The surface this nanobody covers on cytochrome C from Methylococcaceae is mostly helical, with a loop along one edge. Acidic side chains lie scattered among threonines and hydrophobic residues, so a binder meets both charged and nonpolar ground.

Target sequence: MFKKILLAGFFFALAGTVTPSHAEVDEDFMQTVEDTHKSLASNLATQTTENAVTDAKLLEGYFAEIEAFFVKKPDAQDGVDWSKKSRELVSQIITTLAANDFEGAQKAHAELGRTCKDCHRKYNDD

Starting nanobody: DVQLVESGGGLVQPGGSLRLSCAASESISSNSALAWYRQGPGEQRELVAVISPPRRITYADSVKGRFTISRDNAKNMVYLLMSNLRPEDTAVYYCNRRGRSPWGQGTQVTVSS

Modelled complex:
């Protein structure tokens, strides 16, 4: 794959090849997201707080990658919006876990699952 | 399906070090997360360390600064280097793709005088 300099034009000659730090959003990546979402469900149900926080932080990073993917995709503003909502829900999961509010965390986790389904309804055919 | 086989466990004194290995039966995508878990006697399985895309590493608070996860994709290996071991690190250690069944047999680590 071609390596490209993401900083447009104003840097002369010293623009080295910079490998983007963003993951390619492919089927394996989305499976990792799904596995982590399922792991979070189990850890919330058992109130395994440290594991749940780790899962939520992983999901936060994954949805940032998914948002970046949709930002670059033509005519995909709804994918961007769904990704942003997913990141907000993950942030809410982290906040509610810090407050020992497992009910709030489970509600946000369930809404995250519904948001994933909404996005997949449109983009699952790609 | 990919098989993951743990090895390298053993008996070690407090303050000691041990390196666990996890051999995958075939190449695993760099976009798949790989993790070490542990389960002590009578306890739930605890997530210890995750290496996840895009090359992000996350540790449980209980092991930060003492344990290091790494992967060698050319050899289909995942490692857990454990340093400054404590009795509470005694557990069966498992390598897994984020909780997917089936789990391997694990490798026993015992930290005792």
């Amino acid at each position: 794959m071609f390596k490209k300099i993401l900083l447009a034009g104003f840097f002369f000659a010293l623009a080295g090849t910079v490998t983007p730090s963003h993951a390619e959003v492919d089927e394996d990546f989305m499976q990792t997201v799904e596995d982590t979402h399922k792991s979070l469900a189990s850890n919330l149900a058992t109130q395994t707080t440290e594991n749940a926080v780790t899962d939520a932080k992983l999901l936060e990073g994954y949805f940032a990658e998914i948002e970046a993917f949709f930002v670059k995709k033509p005519d995909a503003q709804d994918g961007v919006d769904w990704s942003k909502k997913s990141r907000e829900l993950v942030s809410q999961i982290i906040t509610t876990l810090a407050a020992n509010d497992f009910e709030g965390a489970q509600k946000a986790h369930a809404e995250l699952g519904r948001t994933c389904k909404d996005c997949h309804r449109k983009y699952n055919d790609d | 399906d990919v098989q993951l086989v743990e090895s390298g466990g053993g008996l070690v004194q407090p303050g000691g070090s041990l390196r666990l290995s996890c051999a995958a039966s075939e190449s695993i995508s760099s976009n798949s997360a790989l993790a070490w878990y542990r389960q002590g006697p009578g306890e739930q399985r605890e997530l210890v360390a995750v290496i996840s895309p895009p090359r992000r590493i996350t540790y449980a608070d209980s092991v930060k600064g003492r344990f290091t996860i790494s992967r060698d994709n050319a050899k289909n290996m995942v490692y857990l280097l454990m340093s400054n071991l404590r009795p509470e690190d005694t557990a069966v250690y498992y390598c897994n793709r984020r909780g997917r069944s089936p789990w391997g047999q694990g490798t026993q680590v015992t930290v005792s005088s």

Residues are numbered sequentially along each chain, not by an antibody scheme. At the start, the binder's CDR1 loop meets target E24, D26, D28, F29 and T32. CDR2 reaches from the target loop around H22 across to L58 and Y62, while CDR3 forms salt bridges with target D35 and D55. The framework touches target T48, N51 and T54.

All structures and outcomes here are predictions, with no affinity measurements behind them. Each round alters the current lead, meaning the best design so far, and is judged against it.

What happens when S29→F puts an aromatic ring in the binder's CDR1?

Prediction: The effect is strongly negative. Binder S29 rests against target D28 and hydrogen-bonds to it, whereas the variant has no reliable placement on the target. Phenylalanine lacks the hydroxyl, and its ring is probably a poor neighbour for a carboxylate. The starting design remains the current lead.

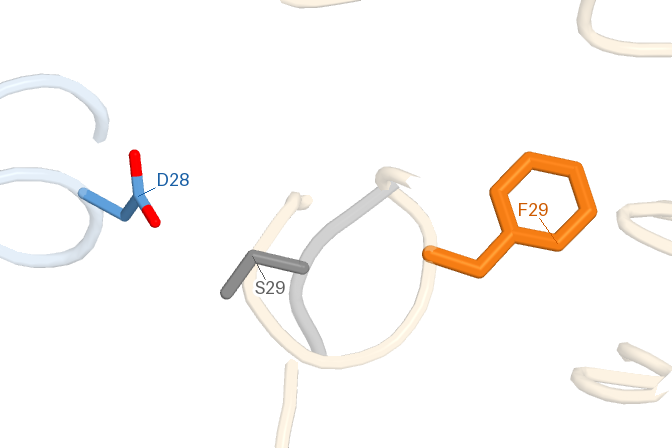
S29→F beside target D28, overlaid on the earlier pose, with the old side chain gray, the new one orange and the target residue blue. In every panel, a dashed line is a polar contact in that particular model; the text counts only contacts that most of the models share.

How does a smaller, charged replacement at the same position, S29→D, fare?

Prediction: It is expected to impair binding severely and is dropped. No dependable bound arrangement emerges. Aspartate would set a negative charge next to target D28, likely turning the serine's hydrogen bond into repulsion.

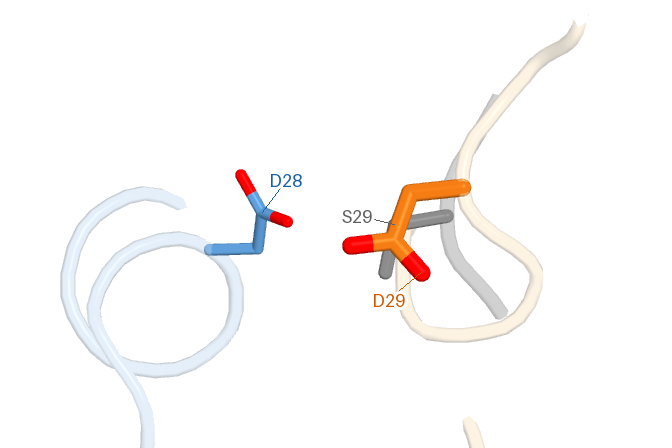
S29→D overlaid on the earlier pose, with target D28.

In the binder's CDR2, what follows from P53→Y?

Prediction: A large negative effect follows, so proline stays. Binder P53 nestles against target F29, T32 and Y62, but the tyrosine variant's contacts are uncertain. A compact ring that also restrains the backbone may suit this spot better than a long aromatic side chain.

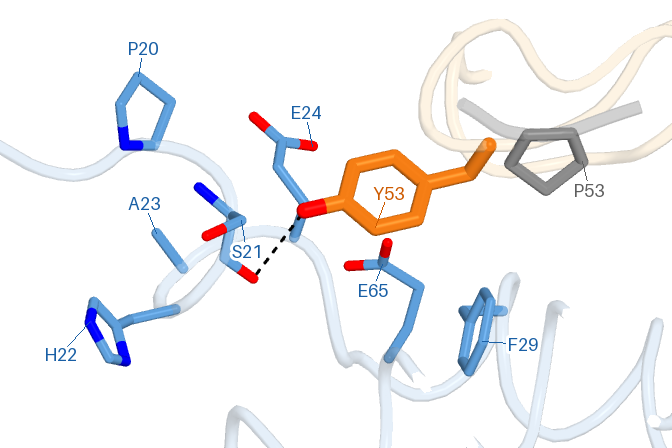
P53→Y with target P20 through E24, F29 and E65.

Does removing a methyl group from CDR1, through A33→G, matter?

Prediction: Yes, the computed effect is strongly negative, and alanine is retained. Binder A33 only grazes target T32 and Y62, yet the glycine variant cannot be placed with confidence. Such light contacts do not explain the loss, though added backbone flexibility might.

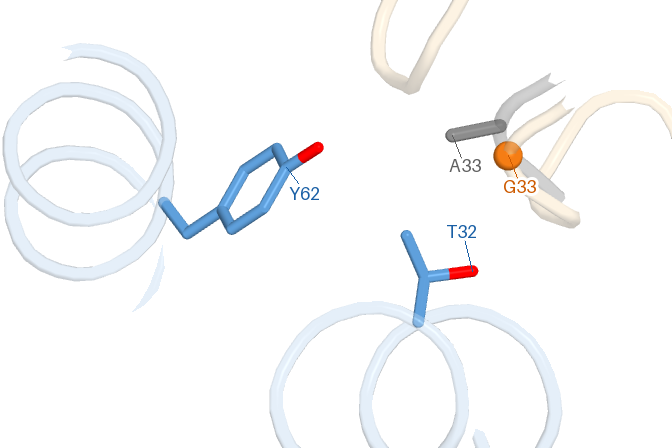
A33→G near target T32 and Y62.

What does R100→T do in the binder's CDR3?

Prediction: This replacement is predicted to impair binding greatly and is set aside. Binder R100 lies against target D35 and forms a salt bridge with it; with threonine, the complex is poorly defined. A short, neutral side chain presumably cannot stand in for that charge pairing.

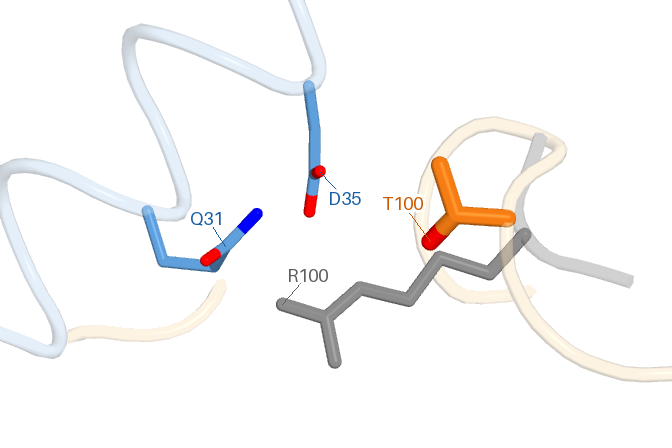
R100→T with target Q31 and D35.

How does the interface respond to S52→W in CDR2?

Prediction: The effect is sharply negative, leaving the current lead unchanged. Binder S52 sits against target Y62, and no trustworthy pose is found with tryptophan. Although aromatic rings can pack well together, there is probably too little room here for an indole.

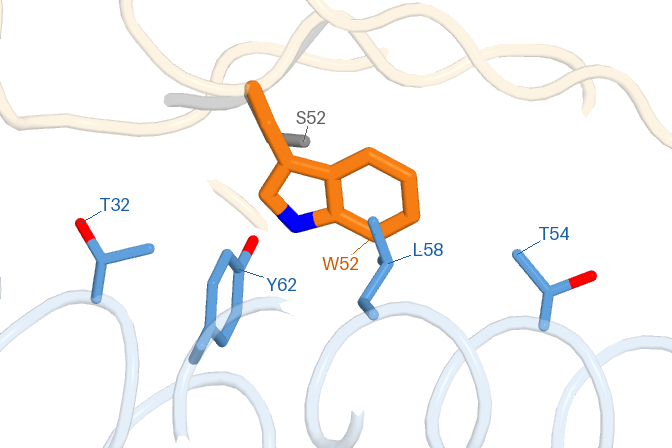
S52→W overlaid on the earlier pose, with target T32, T54, L58 and Y62.

What if CDR2 takes on a positive charge through P53→R?

Prediction: Modelled binding is heavily impaired, and the replacement is discarded. The proline's fit against target F29, T32 and Y62 gives way to an unresolved interface. As with tyrosine, extra bulk or the loss of backbone restraint could be responsible.

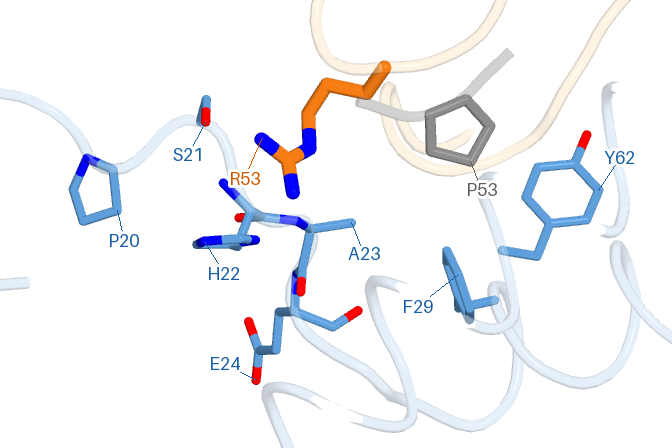
P53→R overlaid on the earlier pose, with target P20 through E24, F29 and Y62.

What comes of T58→V, which trades a hydroxyl for a methyl in CDR2?

Prediction: The effect is positive, and this variant becomes the current lead. Binder T58 only brushes target T54 and L58, while valine packs against both. Elsewhere, binder S52 gains a hydrogen bond to target Y62, and binder D61 gains a backbone hydrogen bond with target E50. A nonpolar side chain of similar size seems a better match for the leucine and the threonine's methyl group.

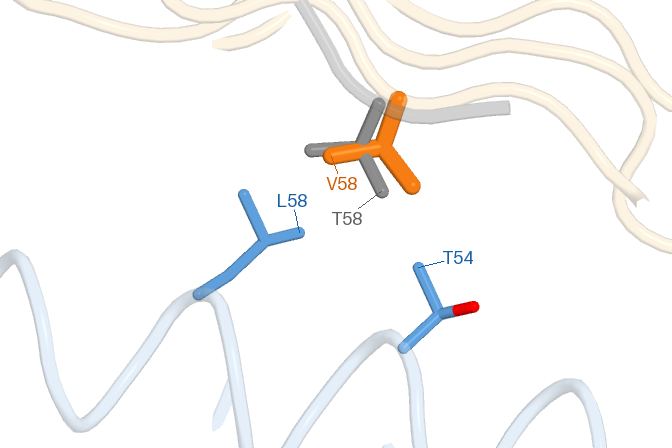
T58→V with target T54 and L58.

How do A33→T in CDR1 and R98→K and R100→V in CDR3 behave together?

Prediction: Their joint effect is strongly negative, and none is kept. In the current lead, binder R98 and R100 pair with target D55 and D35 respectively, and binder A33 lightly touches target T32 and Y62. The variant has no convincing placement. Losing the charge at position 100 echoes R100→T, but the blame cannot be assigned to one replacement.

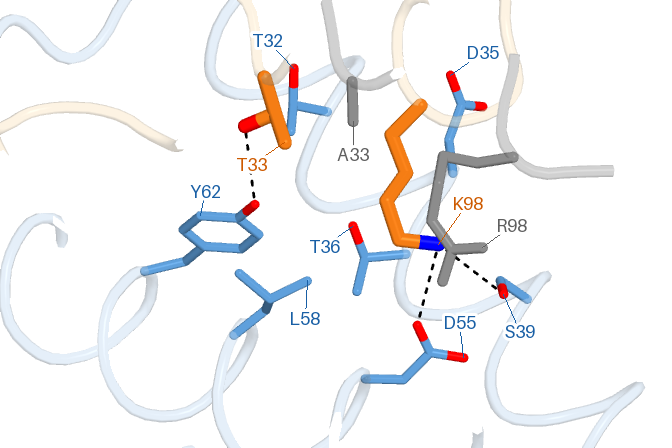
R98→K and A33→T with target T32, D35, T36, S39, D55, L58 and Y62.

What is the result of R98→Y alone in CDR3?

Prediction: Tyrosine is expected to improve binding, and it joins V58 in the current lead. The salt bridge to target D55 becomes a hydrogen bond, and the ring settles against target T36, S39 and L58. Binder P53 also picks up packing against target Y62, while binder S52 loses its hydrogen bond to that residue. Tyrosine plausibly helps by covering more surface while still offering D55 a polar partner.

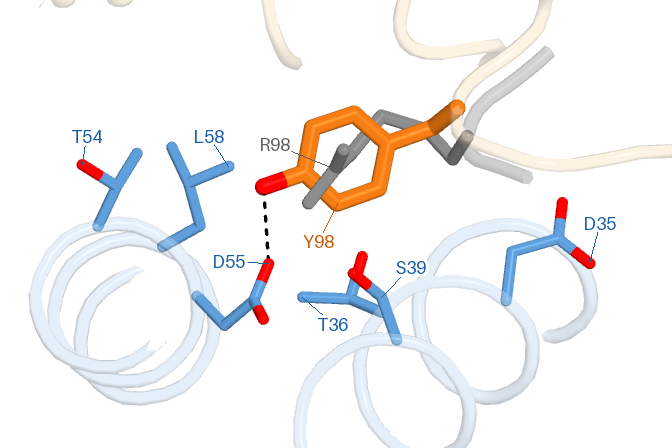
R98→Y with target D35, T36, S39, T54, D55 and L58.

Next door in CDR3, what does adding a side chain through G99→T do?

Prediction: The effect is negative, so the current lead stands. Binder G99 has no consistent contact with the target, whereas threonine leans on target S39. The added contact does not account for the decline; perhaps a branched residue strains the loop in this setting.

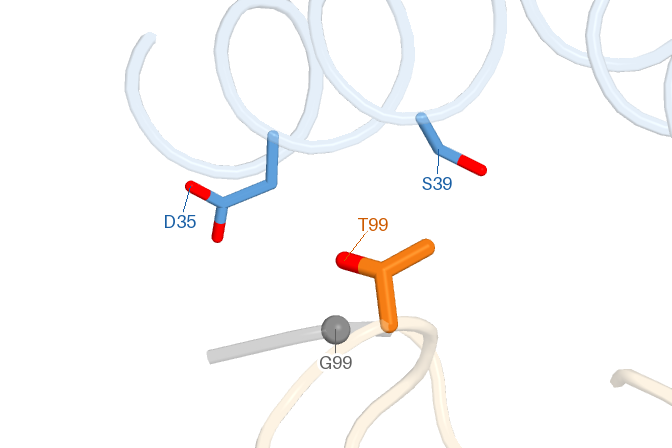
G99→T with target D35 and S39.

And if G99→T comes with S52→G in CDR2 and R100→K in CDR3?

Prediction: Together they are predicted to improve binding, and all three enter the current lead. Binder K100 keeps the salt bridge to target D35 without arginine's packing. Binder G52 only skims target L58 and Y62, where serine packed against Y62, and binder T99 makes faint contact with target D35 and S39.

Elsewhere, binder R56 now lies against target L58 and G61 and forms a salt bridge with target E60, while binder Y98 gives up its packing on target T36 and S39. The binder may be settling slightly differently. No single replacement earns the credit, but one that is unfavorable alone can evidently belong to a favorable combination.

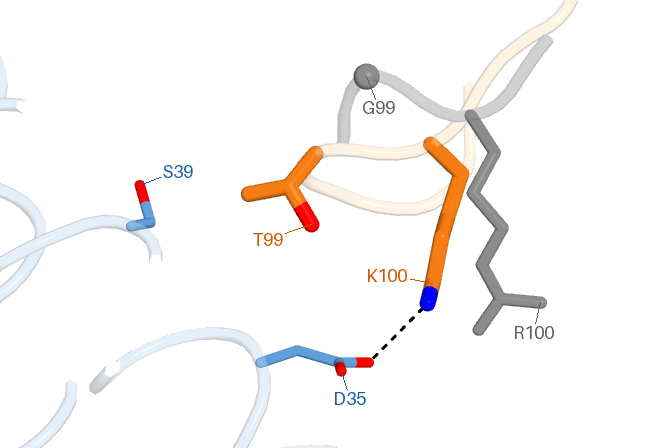
R100→K and G99→T with target D35 and S39, the old binder overlaid on the new pose.

What happens with N31→R and S32→D in CDR1, plus P53→V in CDR2?

Prediction: The computed effect is large and negative, and the set is rejected. Binder N31 hydrogen-bonds to target D26 and the backbone of E24, uses its own backbone to bond with T32, and packs against D28 and F29. Binder S32 just reaches target T32, which binder P53 covers along with F29 and Y62. The variant's position is uncertain. Disrupting this network, adding an acid near an acidic patch or losing proline could each contribute.

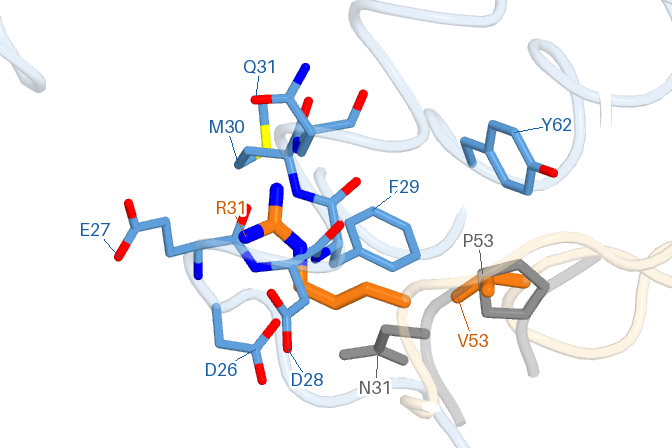
N31→R and P53→V overlaid on the earlier pose, with target D26 through Q31 and Y62.

Does lengthening a CDR2 side chain through V58→I change anything?

Prediction: The effect is about neutral, and valine stays. Both side chains pack against target T54, K57 and L58. The extra carbon appears to be tolerated without finding a new partner.

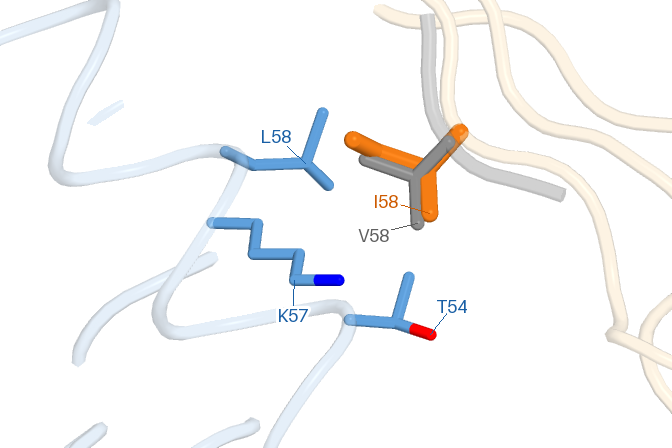
V58→I with target T54, K57 and L58.

Where do G52→N in CDR2 and Y98→E and T99→N in CDR3 take the design?

Prediction: They are expected to impair binding severely and are not carried forward. Binder Y98 bonds to target D55 and rests on L58, while binder G52 and T99 make only glancing contacts. No credible pose emerges for the variant. Glutamate would likely repel D55 and forfeit the ring's packing, though the other replacements may also matter.

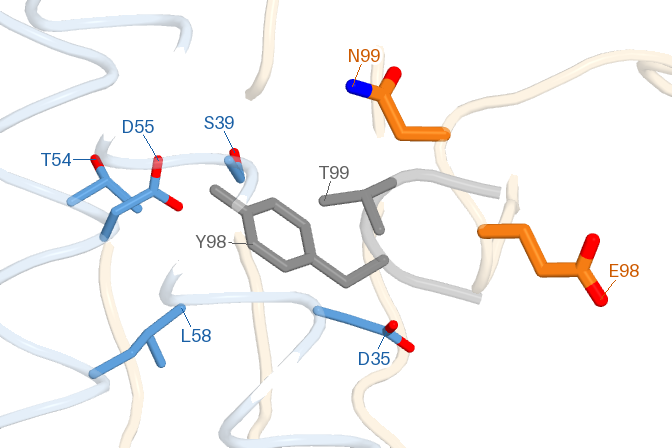
Y98→E and T99→N overlaid on the earlier pose, with target D35, S39, T54, D55 and L58.

What does P54→K bring to CDR2?

Prediction: Its effect is negative, so proline is kept. Binder P54 packs against target H22, A23 and E65; lysine retains only the E65 contact and forms no salt bridge there. Binder R56 also loses its hydrogen bond to the backbone of target K57, its packing on L58 and its salt bridge with E60. Proline may therefore hold the loop in a shape that positions R56.

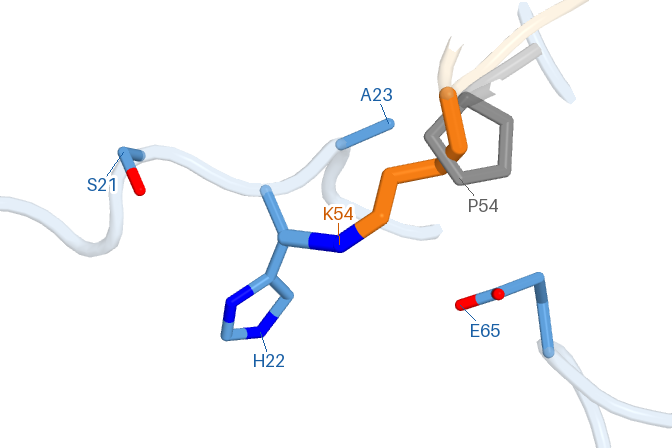
P54→K with target S21, H22, A23 and E65.

The best design overall carries S52→G, T58→V, R98→Y, G99→T and R100→K. It is predicted to bind far better than the starting nanobody, and its interface is modelled with confidence.

Final nanobody: DVQLVESGGGLVQPGGSLRLSCAASESISSNSALAWYRQGPGEQRELVAVIGPPRRIVYADSVKGRFTISRDNAKNMVYLLMSNLRPEDTAVYYCNRYTKSPWGQGTQVTVSS

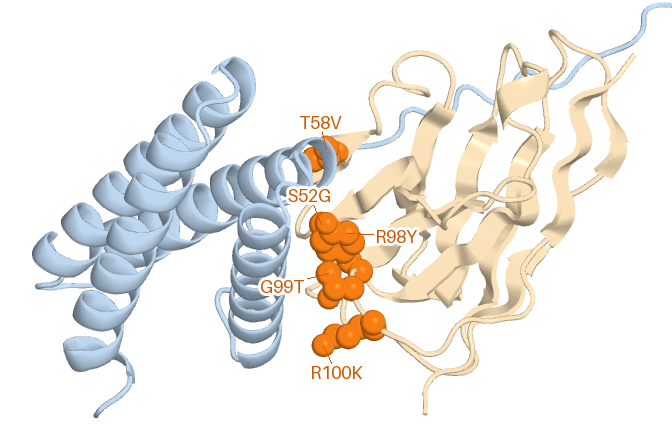
The whole final complex, with the target pale blue, the binder pale orange and the side chains that differ from the start as orange spheres.

Against this target, the predictions favor small polar side chains at binder positions 29 and 31, where serine and asparagine hydrogen-bond to the acidic stretch around target D26 and D28. In CDR2 they favor prolines at 53 and 54, a small residue at 52, and an arginine at 56 that can reach target E60. The patch around target T54 and L58 suits nonpolar partners: binder L47, V50, and valine or isoleucine at 58. In CDR3, the preference is for tyrosine at 98, serving both target D55 and L58, and a positive charge at 100 facing target D35.

The same predictions argue against an aromatic or acidic residue at binder position 29, bulky side chains at 52 or 53, glycine at 33, lysine at 54 and a short neutral residue at 100. Threonine at 99 is supported only alongside G52 and K100.